Interviewer: The target is an acylphosphatase from Orbaceae: MPTIQHSNTHSCIVMHIVGRVQGVGFRFFTYQKAKSLNLSGYVKNLDNGDVEIVACGKINQVEALIEWIKQGGPASANITHYSVKQIQLHEHYTSFNVKY

The starting antibody Fv, numbered sequentially along each chain, is: VH: QVQLVQSGAEVKKPGASVKVSCKASGYTLNFQAISWVRQAPGQGIEWMGWILPYSGTTNYAQKVQGRVTMTTDRSTSTAYMDLRSLRSDDTAVYYCARGGFWYSVTGGITIDMDVWGQGTTVTVSS VL: DVVMTQSPLSLPVTLGQPASISCRSSQSLLNIYGNFDLNWFQQRPGQSPRRLIYKASNRDSGVPDRFSGSGSGTDFTLKISRVEAEDVGFYYCMQDLYEHKTFGGGTKVEIK

Designer: Nothing here is measured in a lab, as every structure and outcome comes from computational prediction.

Interviewer: Where does VH Y27I/F31G with VL I32T/Y33E stand relative to the starting design?

Designer: Behind it in predicted binding, so the start remains the working design. In CDR-H1, VH Phe31 packs against target Ser11, Ile13, Ile59, Val62, Glu63, Ile66 and Gln86, while glycine leaves that largely hydrophobic patch uncovered. In CDR-L1, VL Glu33 loses the tyrosine's hydrogen bonds to target His16 and Asp50. VH Ile27 lets go of target Gln88, though VL Thr32 gains a hydrogen bond to target His81. I suspect the missing phenylalanine, but four substitutions arrive together.

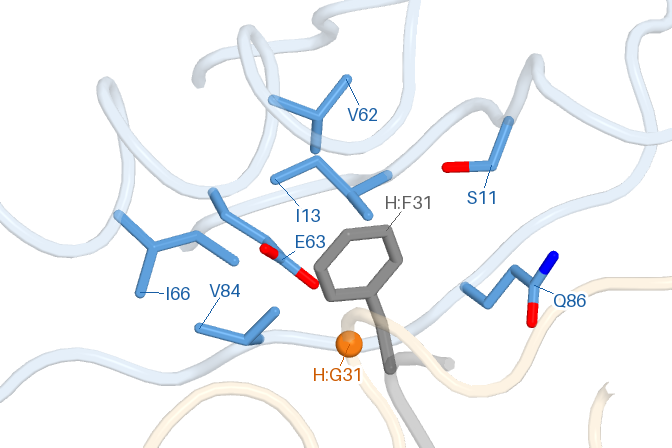
VH F31G near target Ile13, Val62, Ile66 and Gln86, with the old side chain gray, the new residue orange and target residues blue. Here and below, any dashes link polar atoms that lie close in one sampled model; the text follows the consensus of the predictions, so the two can differ.

Interviewer: Describe the predicted consequence of VH G100D/T110G.

Designer: Improvement, and a large one, so this becomes the working design. Both sit in CDR-H3. VH Gly100 only grazes the target, whereas aspartate forms a salt bridge with target Lys85 and a hydrogen bond to the backbone of target Gln86. VH position 110 makes no steady contact either way. The new charge pair is the likeliest explanation, although glycine may also help the loop settle.

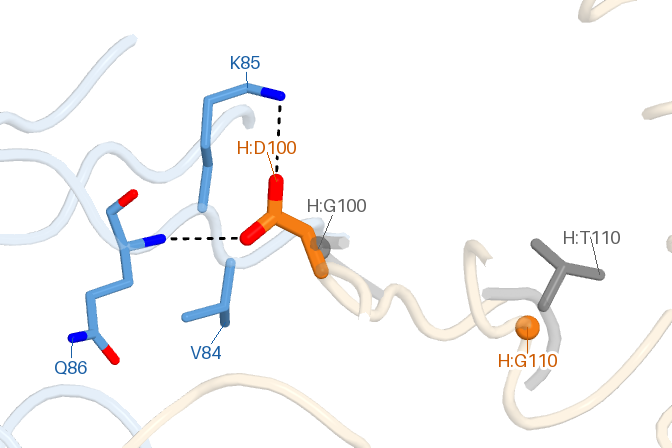
VH G100D/T110G with target Val84, Lys85 and Gln86.

Interviewer: What do you predict for complex formation with VH Q32L/S104L/V105Q and VL Y33V?

Designer: It is predicted to be strongly disfavoured, and we keep the working design. Beforehand, VH Gln32 rests on target Gln86, VH Ser104 on target His81, and VL Tyr33 on target Val18 and His81. VH Val105 packs against target Thr80 and pairs with its backbone. The variant has no reliable placement on the target, so I cannot say which substitution does the damage.

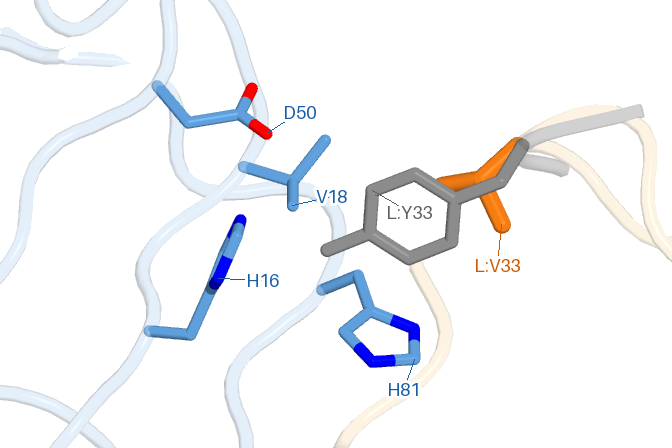
VL Y33V with target His16, Val18, Asp50 and His81.

Interviewer: Summarise the binding consequence of VH I109Y.

Designer: Enhanced binding is predicted, and we carry it forward. Isoleucine at this CDR-H3 position makes no lasting contact, while tyrosine hydrogen-bonds to target Lys70. Its longer reach and polar tip probably let it engage a partner that isoleucine cannot. As a lone substitution, it can take the credit.

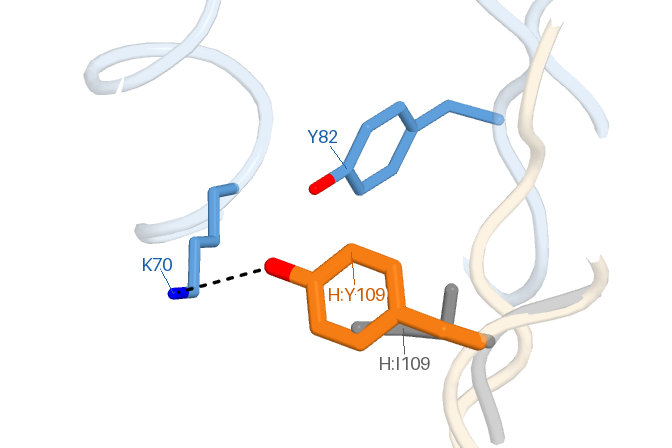
VH I109Y with target Lys70 and Tyr82.

Interviewer: Before I put VH T28I/N30T/Q32S with VL D96N on the order sheet, does it hurt binding?

Designer: No, it is predicted to help, and all four substitutions join the working design. VH Ile28 keeps the backbone hydrogen bond to target Gln86 and adds packing against that residue and target Ile59, a natural partner for a hydrophobic side chain. VH Thr30 trades contact with Ile59 for a hydrogen bond to target Glu63. VH Ser32 gives up touching Gln86, and VL position 96 stays out of contact.

The neighbours adjust too. VH Tyr54 gains a hydrogen bond to target Glu67, and VH Tyr109 now bonds to target Tyr82. VH Phe31 loses its packing on target Glu63 and Ile66 and its backbone bond to Gln86. The gain belongs to the set as a whole.

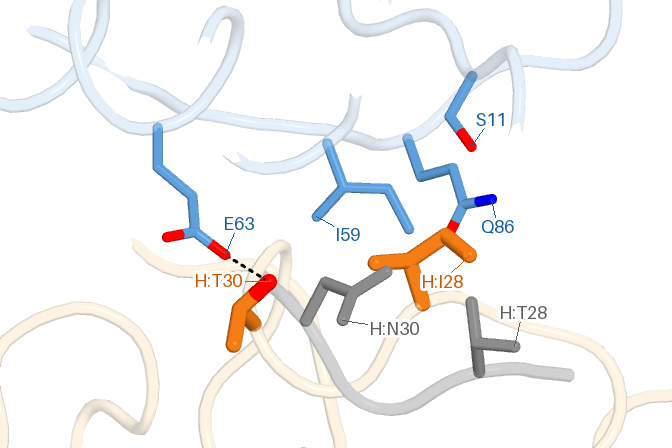
VH T28I/N30T with target Ser11, Ile59, Glu63 and Gln86, the old binder laid onto the new pose.

Interviewer: Where does VL Y33N stand relative to the working design?

Designer: About level in predicted binding, so tyrosine stays. It hydrogen-bonds to target His16 and packs on target Val18 and His81. The shorter asparagine merely brushes the latter two, and VL Ile32 slips off Val18. Those contacts apparently contribute little.

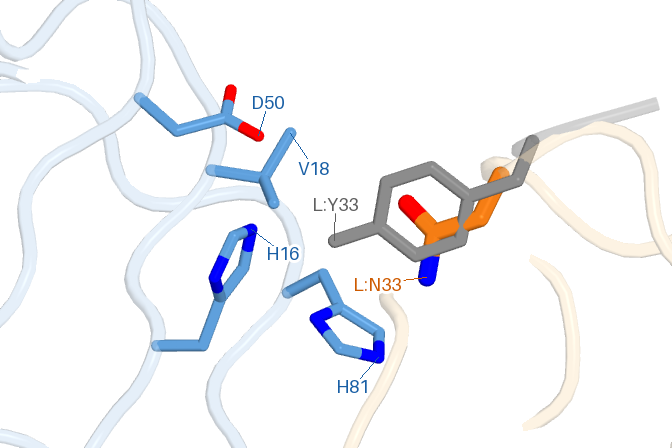
VL Y33N with target His16, Val18, Asp50 and His81.

Interviewer: What is the predicted effect of VH Y54M/S104H?

Designer: None to speak of, and neither is kept. In CDR-H2, VH Met54 still packs against target Glu63 and Ile66 but loses the tyrosine's hold on target Glu67. VH His104 leans on target His81, which serine only skims. Either both changes are minor or they cancel.

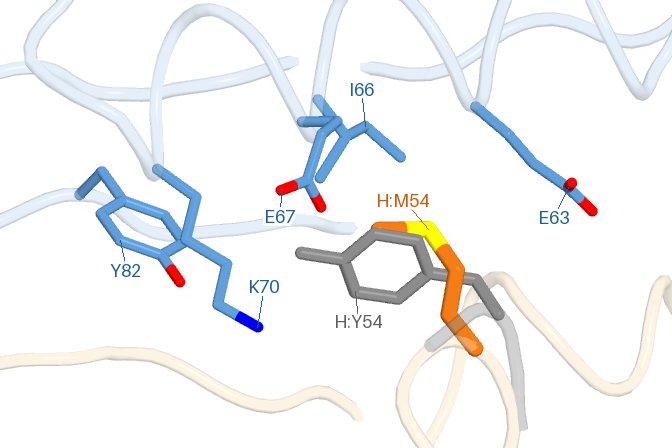
VH Y54M with target Glu63, Ile66, Glu67, Lys70 and Tyr82.

Interviewer: How should VH F101H affect complex formation?

Designer: It is predicted to be heavily disfavoured, so phenylalanine stays. Both residues pack on target Val84 and hydrogen-bond to it backbone to backbone. Elsewhere, VH Tyr54 leaves target Glu67 and, with VH Ser55, touches target Lys70. These contacts do not explain so large a drop. Perhaps a smaller, more polar ring sits poorly against the hydrophobic valine.

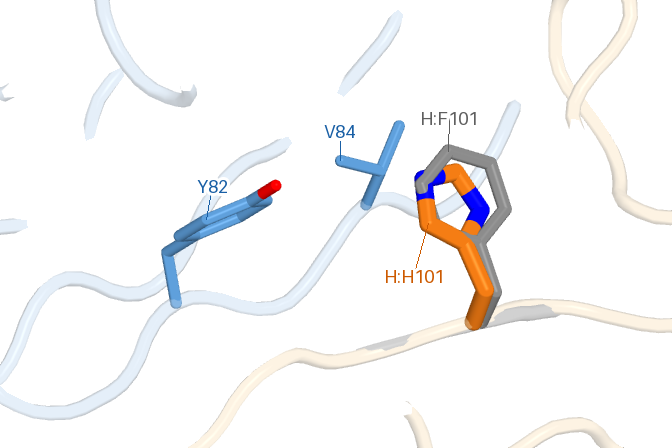
VH F101H with target Tyr82 and Val84.

Interviewer: Sum up the binding consequence of VH F101Y.

Designer: Essentially unaltered binding is predicted, and the working design stands. Tyrosine preserves both the packing and the backbone bond with target Val84. Set beside histidine, this suggests the site wants a six-membered aromatic ring and can accommodate an added hydroxyl.

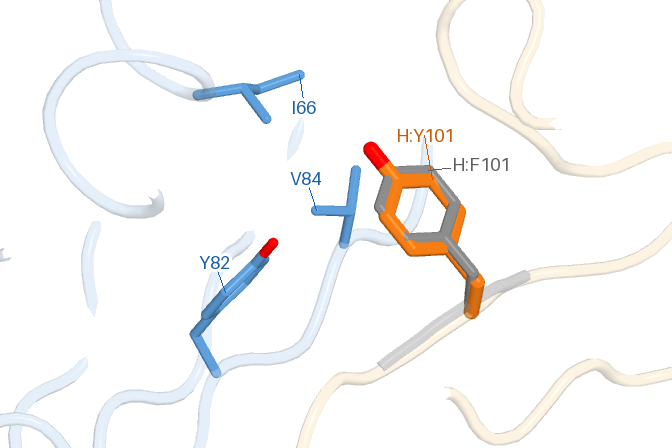
VH F101Y with target Ile66, Tyr82 and Val84.

Interviewer: Before I order VH Y27M/Y54E/S104Y with VL Y33L, does it hurt binding?

Designer: Yes, predicted binding suffers, so we leave it behind. VH Glu54 gains a salt bridge to target Lys70 but abandons the packing on target Glu63, Ile66 and Glu67, and VH Thr30 loses its hydrogen bond to Glu63. VL Leu33 cannot bond to target His16, VH Tyr104 packs on target His81, and VH position 27 remains marginal. A negative charge near two target glutamates, with Ile66 less covered there, may outweigh the salt bridge, though this step does not isolate it.

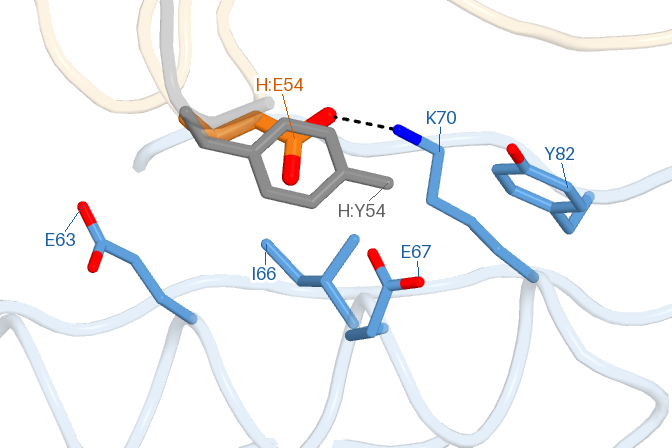
VH Y54E with target Glu63, Ile66, Glu67, Lys70 and Tyr82.

Interviewer: How does VH I28V compare with the working design?

Designer: Roughly level, by prediction, so isoleucine remains. Valine makes the same contacts with target Ile59 and Gln86, backbone hydrogen bond included. Either branched hydrophobic side chain seems to suffice.

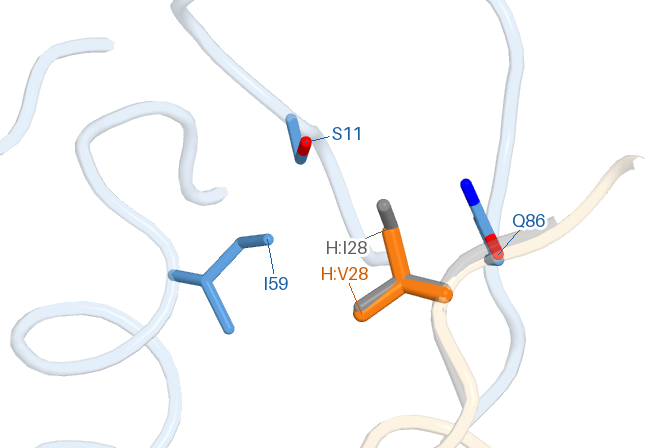
VH I28V with target Ser11, Ile59 and Gln86.

Interviewer: Give me a word for the predicted effect of VH I28Q/F31D.

Designer: Decline, and a steep one, so neither is adopted. The variant yields no trustworthy pose. VH Ile28 and Phe31 together cover target Ile59, and the phenylalanine also reaches target Ile13 and Val62. An amide and a carboxylate would plausibly be costly to bury there, but their effects cannot be separated.

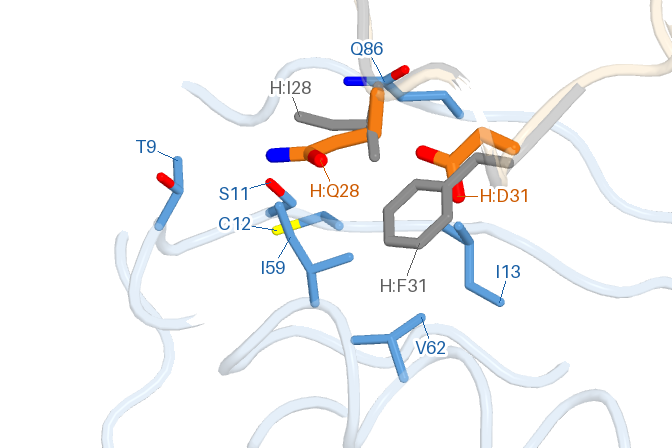
VH I28Q/F31D with target Ile13, Ile59, Val62 and Gln86, the variant laid onto the earlier design's pose.

Interviewer: What is your prediction for complex formation with VL Y33R?

Designer: It is predicted to be largely unaffected, and we keep tyrosine. Arginine retains the hydrogen bond to target His16 and packs on it as well as on target Val18 and His81, while VL Ile32 loses touch with Val18. With asparagine also tolerated, this position looks permissive.

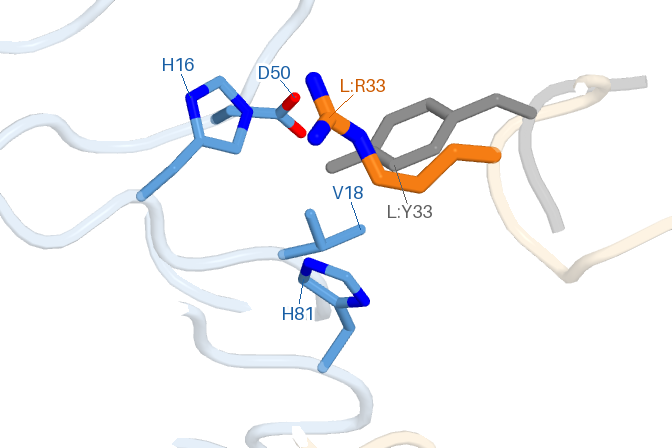
VL Y33R with target His16, Val18, Asp50 and His81.

Interviewer: Summarise what VH Y103L/V105I does to binding.

Designer: Sharply reduced binding is predicted, so the working design is unchanged. Like the tyrosine, VH Leu103 packs on target Tyr82 and pairs with its backbone, and it adds contacts with target His81. VH Ile105, however, loses valine's packing and backbone bond with target Thr80. That suggests one end of CDR-H3's pairing with the target strand loosens, though either substitution could be responsible.

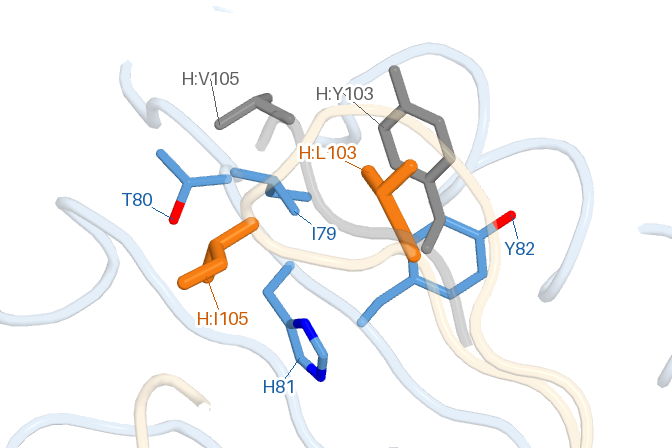
VH Y103L/V105I with target Ile79, Thr80, His81 and Tyr82.

Interviewer: And if I order VH Y103L with VL I32L, does binding suffer?

Designer: Yes, severely according to the prediction, and neither is carried forward. VH Leu103 again keeps its contacts with target Tyr82, while VL Leu32 loses isoleucine's packing on target Val18 and only grazes target His81. Both steps containing VH Y103L fall a long way, so I suspect the aromatic ring matters. It is never changed alone, however, and its contacts do not reveal why.

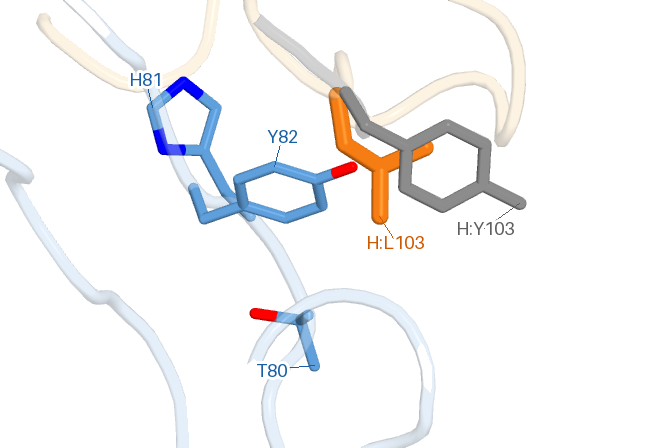
VH Y103L with target Thr80, His81 and Tyr82.

Interviewer: Where does VH F31I/F101S/Y109V with VL Y33F stand?

Designer: Far behind the working design in predicted binding, so it is dropped. No dependable pose emerges. The variant removes the VH rings that meet the target's Ile13 patch, Val84 and Tyr82, along with the VL hydroxyl available to target His16. Losing several aromatic contacts at once is a plausible cause, but I cannot apportion the blame.

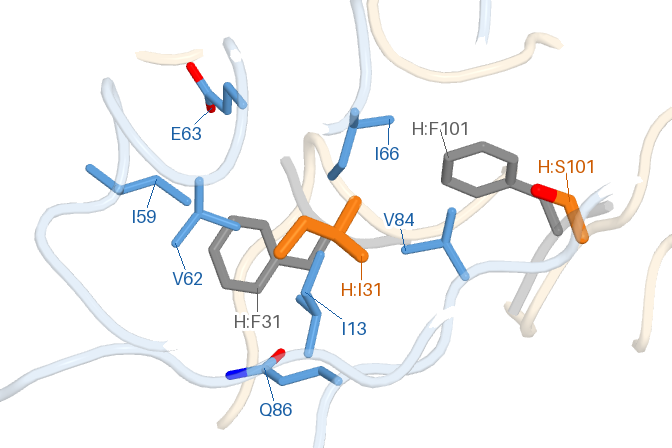
VH F31I/F101S with target Ile13, Ile59, Val62, Ile66 and Val84.

Interviewer: What change is predicted for VH T30N?

Designer: None of note, so threonine stays. Asparagine also hydrogen-bonds to target Glu63 and packs on target Ile59. VH Phe31 regains target Ile66, while VH Tyr54 loses its bond to target Glu67. Either small polar residue seems to serve.

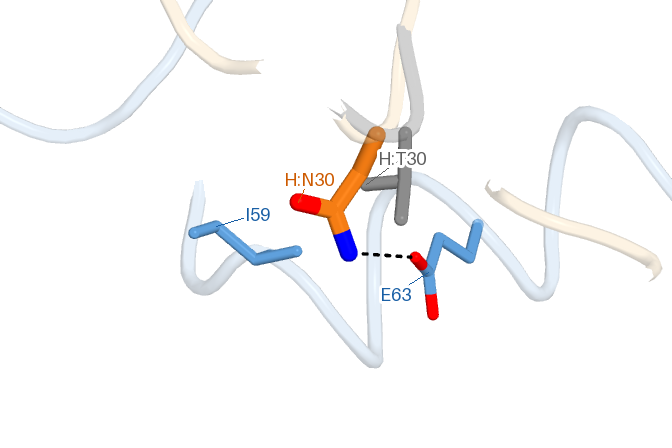
VH T30N with target Ile59 and Glu63.

Interviewer: Which design comes out best overall?

Designer: The one carrying VH T28I/N30T/Q32S/G100D/I109Y/T110G and VL D96N. It is predicted to bind far better than the start, with a confidently modelled interface.

Its sequence is: VH: QVQLVQSGAEVKKPGASVKVSCKASGYILTFSAISWVRQAPGQGIEWMGWILPYSGTTNYAQKVQGRVTMTTDRSTSTAYMDLRSLRSDDTAVYYCARGDFWYSVTGGYGIDMDVWGQGTTVTVSS VL: DVVMTQSPLSLPVTLGQPASISCRSSQSLLNIYGNFDLNWFQQRPGQSPRRLIYKASNRDSGVPDRFSGSGSGTDFTLKISRVEAEDVGFYYCMQNLYEHKTFGGGTKVEIK

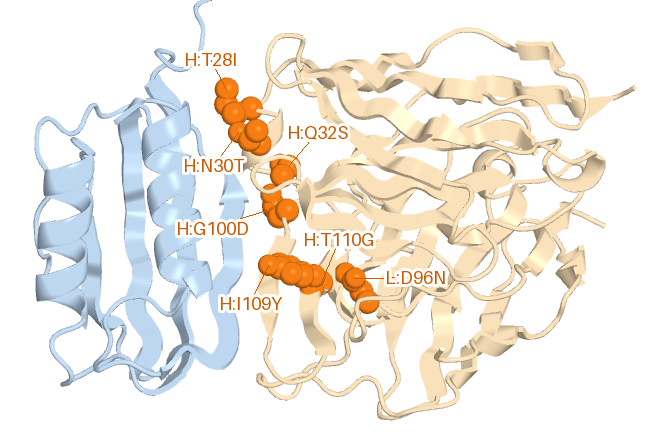
The whole final complex, with the target pale blue, the binder pale orange and side chains that differ from the start as orange spheres.

Interviewer: What does this target want from a binder?

Designer: The predictions favour a CDR-H3 that lies along the target's strand, with VH positions 101, 103 and 105 pairing with the backbones of target Val84, Tyr82 and Thr80. They favour phenylalanine or tyrosine at VH 101 and, less certainly, tyrosine at 103 and valine at 105. Around that core, they favour aspartate at VH 100 facing target Lys85, and tyrosine at VH 109 reaching target Tyr82 or Lys70.

Over the patch formed by target Ile13, Ile59 and Val62, they favour phenylalanine at VH 31 beside isoleucine or valine at VH 28. Target Glu63 is met by threonine or asparagine at VH 30 and by framework VH Arg74, which is never varied. VH 54 appears to suit an uncharged side chain covering target Ile66, while VL 33 allows more freedom.

They argue against histidine at VH 101 and, from combined substitutions, against leucine at VH 103, glutamate at VH 54, and shrinking or charging VH 31.